Antibody Fv designs against a plastocyanin/azurin family protein

A phenylalanine in a surface loop sat at the centre of this site, on a plastocyanin/azurin family copper-binding protein from Pseudomonadota. Acidic strands lay on one side and a basic loop on the other. All structures and binding effects here were computed, and none was measured.

Target: MLNKSITIFIAFLLSLSASANEMANVSIKKFEFIPKEITVKKGTKIRWTNNEKRQYHNVWFEEQGVPEPDYFFPEEYFEMEFNEVGTFPYRCGPHPKMTGVVIVTD

Starting Fv: VH: EVQLVESGGGLVQPGGSLRLSCAASGFTEGGGRMNWVRQAPGKGLEWVANIIGSEGTTYYVDSVRGRFTISRDNAKNSLYLQMNSLRAEDTAVYYCARFDRGIIYGTTTEKTYWGQGTLVTVSS VL: DIQMTQSPSTLSASVGDRVTITCRASQSGIMRLAWYQQKPRKAPKLLIYKASTLQSGVPSRFSGSGSGTEFTLTISSLQPDDFATYYCQQSGITSLTFGGGTKVEIK

Modelled complex:
């Protein structure tokens, strides 16, 4: 019934209790997500860390229909766990050219 | 867990100097957003300075700019405040503090950590 | 710098009273607004962040509201544990400002 995007959102929230050992990192610097494309296995947590000097950012999976999340400042972070196979583009809300993609595999 | 412990406070004459230290434990990575906040006896809280990121970008309240220097040593997990040209109005309890935001699964959590403070008295 | 003017500076109240504390910013552009409680010889404790979000473990009698330049902390029914000094704090990317504080005393 639910499309892949909606299932991912629900499963993402429910899988918090499953606690994976895997953590991947994306750095934010100079208005870029580094790496721009990241491939992870199902169950991986990804942490985005703001490594700018003076700039706030966020990580917005706009195509998934979620509300724009709060900004985080230099040395702060955004974290998500990915529990569905697929390709999930995202961007910074205030900086539309600042884009990235998460690829989740089995 | 993060734990912050200040030291180095004491009595000093106007025009003198002191160096405050803050020993931190539980930092997950170097950097972070570290602050000094002071409170004069019977008065409110005043933010003094911060140091942000592993590159050590610093900011100060106007009343201490040019007299105080915030620094840190990530290898020792320590934050410092070098206070020069001290004035009577610098008399206060000085707190080491960290004010952070984490956003986990779209939910924003603010994290705050404070030391217990160290007293600086500037008096003739 | 954004300055935060907090009022009243002192407030006398009884257990059960509704208490309202106001914080006004000198200009717009507040990115973060928080409320702290401080008891004598203790470090401040975070009560509310994002102007209206209650910190975990803080009683529901505390609430925050406001936007722009005017913000309010409300205690709906004051309890003995609530006699303390309260501070608002604004944060930008680089600097922070506290309000002058409001001491809530027993009447």

Numbering ran sequentially along each chain. Each variant was built on the best design so far, called the parent sequence.

The first variant had leucine in place of heavy Gly32, whose backbone hydrogen-bonded to target Glu75. It performed worse than the parent sequence in prediction. That bond was lost, as was the contact of heavy Arg33 with target Glu76, suggesting that the side chain disturbed the loop.

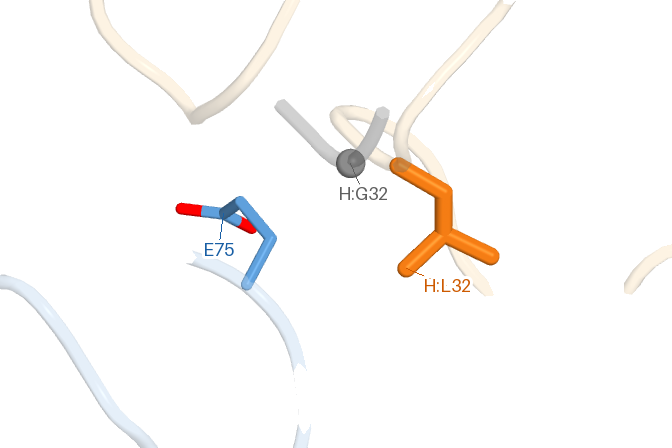
Leucine in place of heavy Gly32 near target Glu75, with the old side chain gray, the new one orange and target residues blue. The close-ups each come from a single predicted structure, whose polar contacts are dashed; the text follows the consensus of the predictions, so the two can differ.

Next came tyrosine in place of heavy Ile52, glutamate in place of heavy Tyr105 and valine in place of light Arg32. The old residues touched target Pro74, Glu79 through Glu81, and Phe73 and Glu76, respectively. Predicted affinity trailed far behind the parent's. The complex could not be modelled reliably, and no single replacement could be blamed.

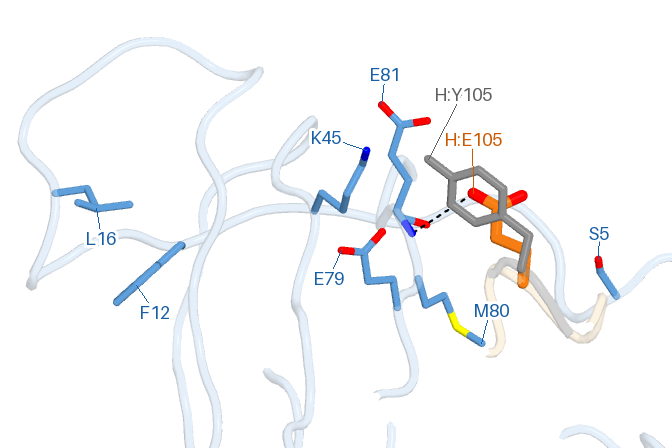
Glutamate in place of heavy Tyr105, with target residues including Glu79, Met80 and Glu81.

Another variant combined lysine in place of heavy Arg33, arginine in place of heavy Ser54 and leucine in place of light Gly92. Arg33 lay against target Phe73 and Glu76 and hydrogen-bonded to the Pro74 backbone; the other two grazed target Glu75 and Phe73, respectively. Binding was expected to fall. The pose was too uncertain to show why.

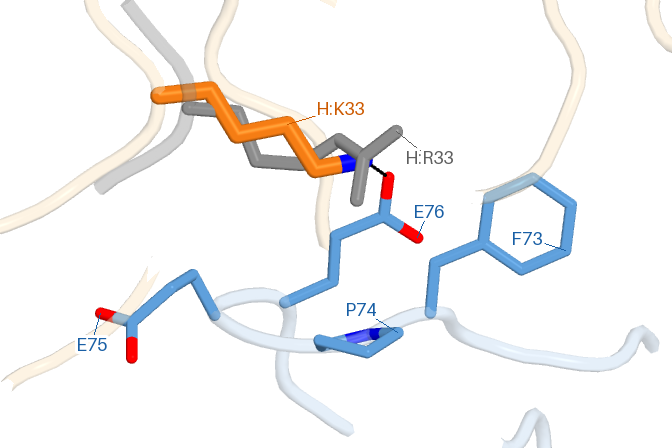
Lysine in place of heavy Arg33, with target Phe73 through Glu76.

Phenylalanine was tried in place of light Ile93, which nestled among target Arg54, Tyr56, Phe73 and Pro74. The variant was predicted to perform worse than the parent. No dependable pose emerged, though a rigid ring may have fitted the space poorly.

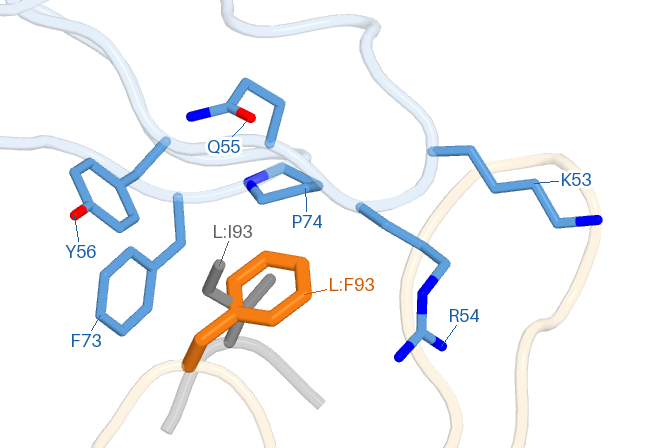
Phenylalanine in place of light Ile93, with target Arg54, Tyr56, Phe73 and Pro74.

On the heavy chain, serine went in place of Thr57, isoleucine in place of Phe99 and tryptophan in place of Tyr105. Thr57 rested on target Lys53, Phe99 brushed target Glu76, and Tyr105 ran along target Glu79 through Glu81. Computed affinity trailed the parent's. Tryptophan kept the backbone pairing with Glu79 and reached target Leu13, but the other two positions loosened their contacts. Their separate effects remained unknown.

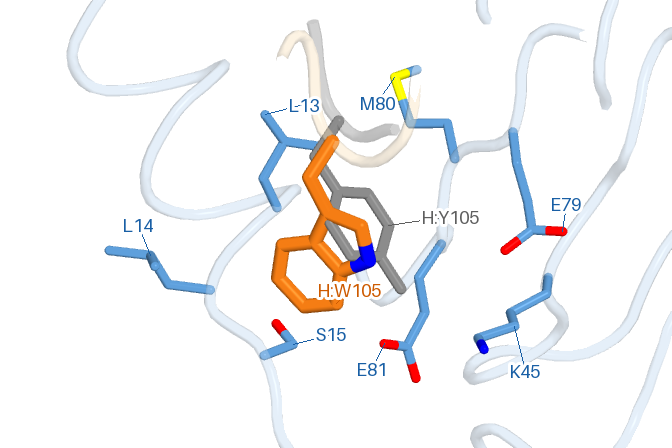
Tryptophan in place of heavy Tyr105, with target residues including Leu13, Glu79 and Glu81.

Tryptophan was put in place of light Thr94, which only skimmed target Arg54. The model expected binding to fall. The ring settled against Arg54, but heavy Tyr105 lost its hydrogen bond to target Glu81, so the local gain may have come at a cost elsewhere.

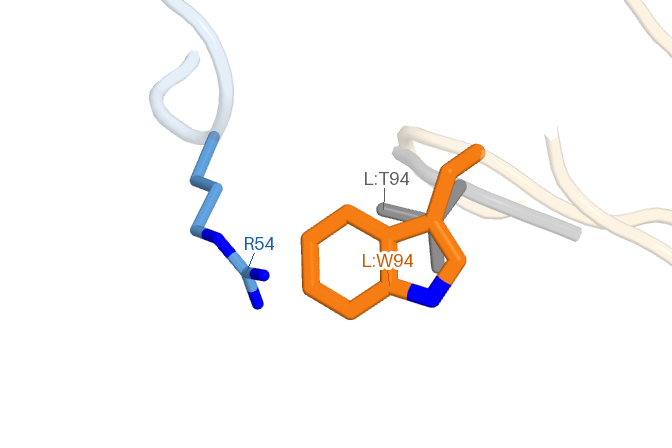
Tryptophan in place of light Thr94, with target Arg54.

Tyrosine then went in place of heavy Phe99, which made glancing contact with target Glu76. This variant performed worse than the parent in the model. Tyrosine made no lasting contact, while heavy Gly53 and Arg72 gained bonds to target Glu75. The contacts did not explain the loss.

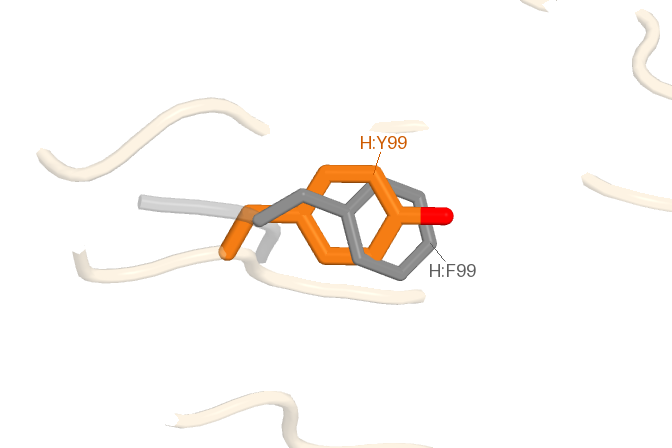
Tyrosine in place of heavy Phe99, with no target residue close enough to draw.

The next variant had leucine in place of heavy Asp100, phenylalanine in place of light Met31 and glutamate in place of light Ser91. Met31 leaned on target Tyr56 and Phe73, while Asp100 and Ser91 grazed target Glu76 and Phe73, respectively. Predicted affinity was below the parent's. Phenylalanine kept both aromatic contacts, leucine made no stable ones, and glutamate sat near Glu76. Charge repulsion was a plausible cause, but was not isolated.

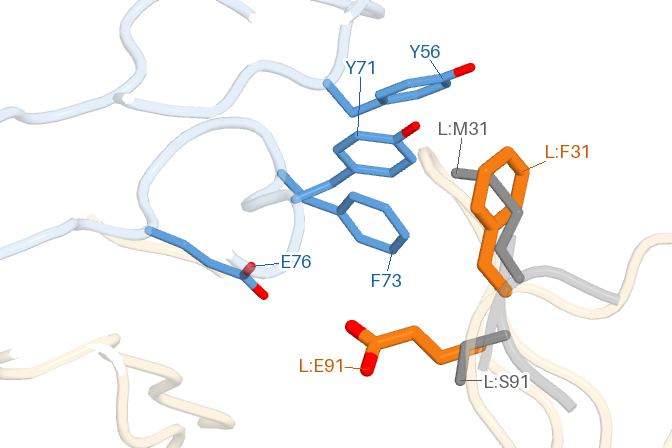
Phenylalanine in place of light Met31 and glutamate in place of light Ser91, with target Tyr56, Tyr71, Phe73 and Glu76.

Three heavy replacements followed: tyrosine in place of Thr57, arginine in place of Tyr59 and glutamine in place of Gly102. The old residues respectively touched target Lys53, hydrogen-bonded to target Arg54 and brushed target Tyr77. Binding was expected to rise, and this became the parent sequence. Tyr57 lay against Lys53, Arg59 had no steady partner, and Gln102 rested on Tyr77, while light Ile93 also reached target Gln55. Added packing may have helped, but the credit belonged to the set.

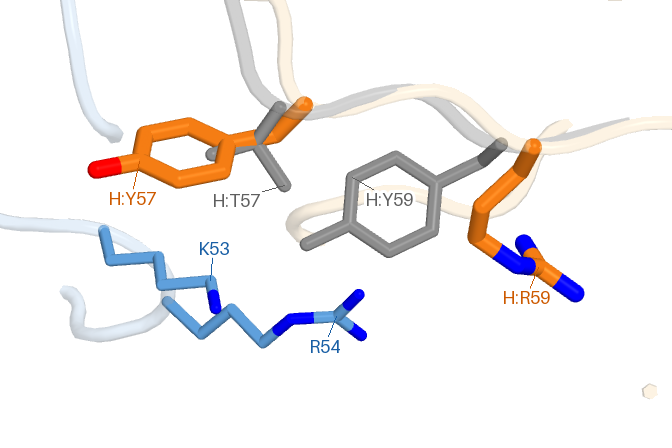
Tyrosine in place of heavy Thr57 and arginine in place of heavy Tyr59, with target Lys53 and Arg54.

Alanine went in place of heavy Tyr105, which paired backbones with target Glu79, touched Met80 and hydrogen-bonded to Glu81. The variant was predicted to outperform the parent and was carried forward. Only the backbone pairing remained. The ring was apparently dispensable, although the contacts did not reveal why removing it helped.

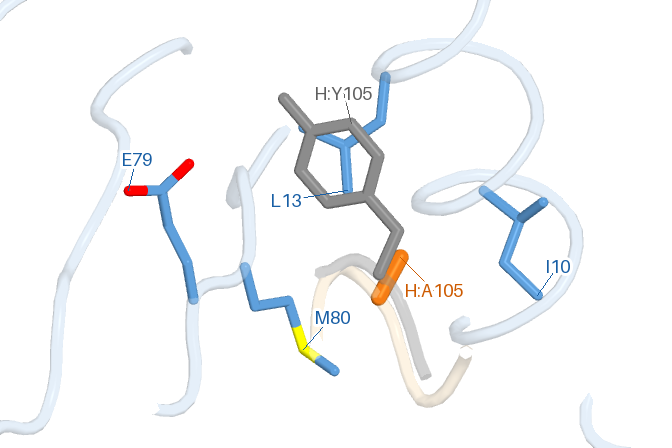
Alanine in place of heavy Tyr105, with the old binder laid onto the new pose and target Ile10, Leu13, Glu79 and Met80 drawn.

Aspartate was tried in place of light Ile93, now touching target Arg54, Gln55, Tyr56, Phe73 and Pro74. Modelled affinity trailed the parent's by a wide margin. Only the Arg54 contact survived. Together with the phenylalanine result, this suggested that the pocket needed both nonpolar character and a suitable shape.

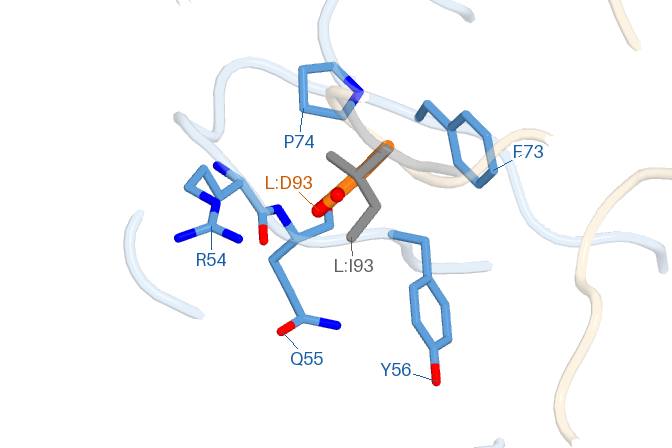
Aspartate in place of light Ile93, with target Arg54, Gln55, Tyr56, Phe73 and Pro74.

Glutamate went in place of heavy Tyr57, which lay against target Lys53 and Arg54 and hydrogen-bonded to the latter. The model expected binding to rise, making this the new parent. Glutamate stayed against Lys53 and formed a salt bridge with Arg54. Heavy Glu55 also paired with Lys53, and heavy Gly53 and Arg72 bonded to target Glu75. Negative charge probably suited the basic loop.

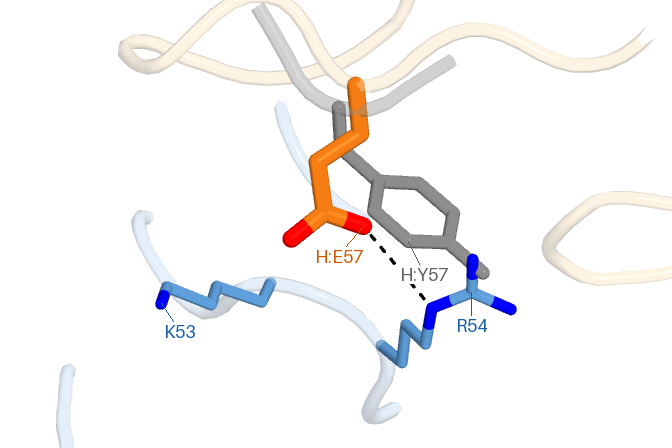
Glutamate in place of heavy Tyr57, with target Lys53 and Arg54.

Tryptophan was put in place of heavy Gly32, still bonded through its backbone to target Glu75. In prediction it performed worse than the parent. The bond held, but heavy Arg33 gained contacts with Glu75 and lost its salt bridge to target Glu76. As with leucine, bulk here seemed to unsettle the neighbouring arginine.

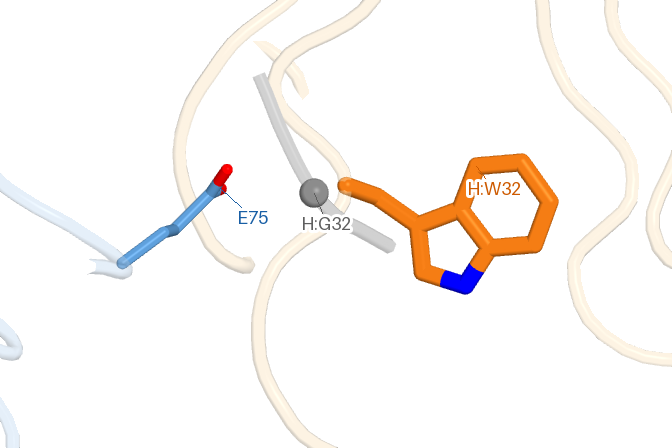
Tryptophan in place of heavy Gly32, with target Glu75.

Leucine in place of light Gly92, which grazed target Phe73, was then tried alone. Predicted affinity fell far short of the parent's. Leucine gained no firmer contact, and heavy Arg72 lost its salt bridge to target Glu75. That hardly explained so large a drop; the loop may have needed glycine's backbone freedom.

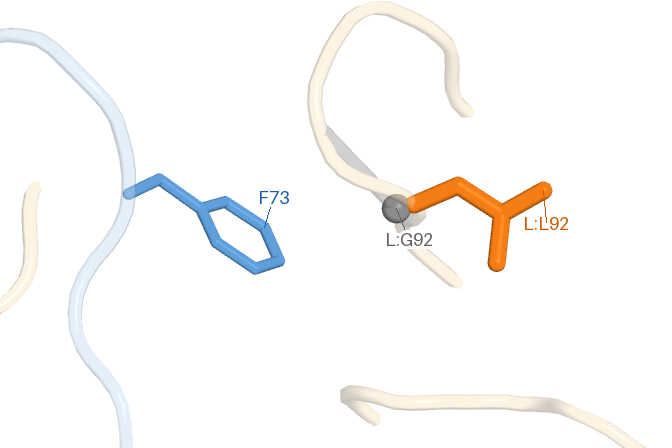
Leucine in place of light Gly92, with target Phe73.

Glycine went in place of light Met31, which bridged target Tyr56 and Phe73. Binding was expected to fall sharply. Glycine kept no steady contact, probably leaving both rings without their nonpolar cover.

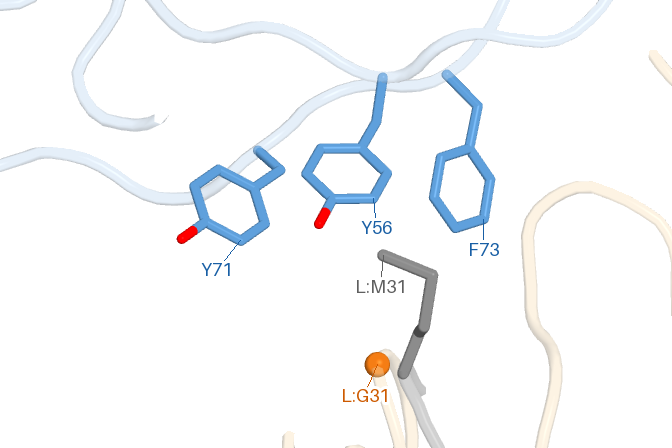
Glycine in place of light Met31, with target Tyr56, Tyr71 and Phe73.

The best design carried heavy Glu57, Arg59, Gln102 and Ala105. It was predicted to bind far better than the starting Fv, with a confidently modelled interface.

Final Fv: VH: EVQLVESGGGLVQPGGSLRLSCAASGFTEGGGRMNWVRQAPGKGLEWVANIIGSEGETRYVDSVRGRFTISRDNAKNSLYLQMNSLRAEDTAVYYCARFDRQIIAGTTTEKTYWGQGTLVTVSS VL: DIQMTQSPSTLSASVGDRVTITCRASQSGIMRLAWYQQKPRKAPKLLIYKASTLQSGVPSRFSGSGSGTEFTLTISSLQPDDFATYYCQQSGITSLTFGGGTKVEIK

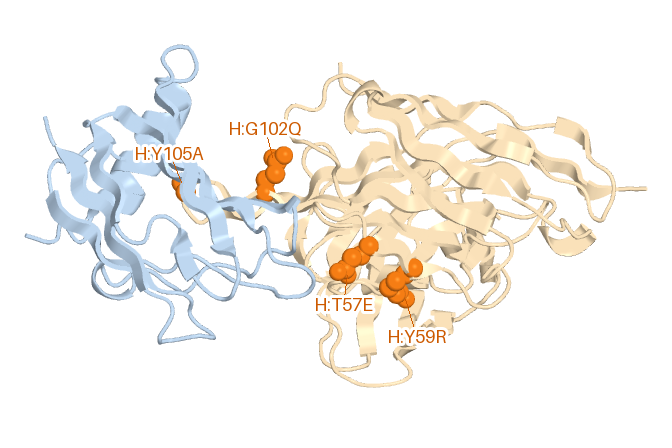
The final complex, with the target pale blue, the binder pale orange and side chains that differ from the start as orange spheres.

Overall, the predictions favored nonpolar cover for target Tyr56, Phe73 and Pro74, supplied by light Met31 and Ile93, and an acid at heavy position 57 facing target Lys53 and Arg54. In the best model, heavy Arg33 and light Arg32 paired with target Glu76, and light Lys50 with target Asp70, although none was tested alone. Heavy Ile103 and Ala105 paired backbones with the target strand from Tyr77 to Glu79, where a small side chain sufficed at heavy 105 and heavy Gln102 hydrogen-bonded to Tyr77. The predictions disfavored bulk at heavy 32 and light 92 and 94, tyrosine at heavy 99, phenylalanine or aspartate at light 93, and loss of the side chain at light 31.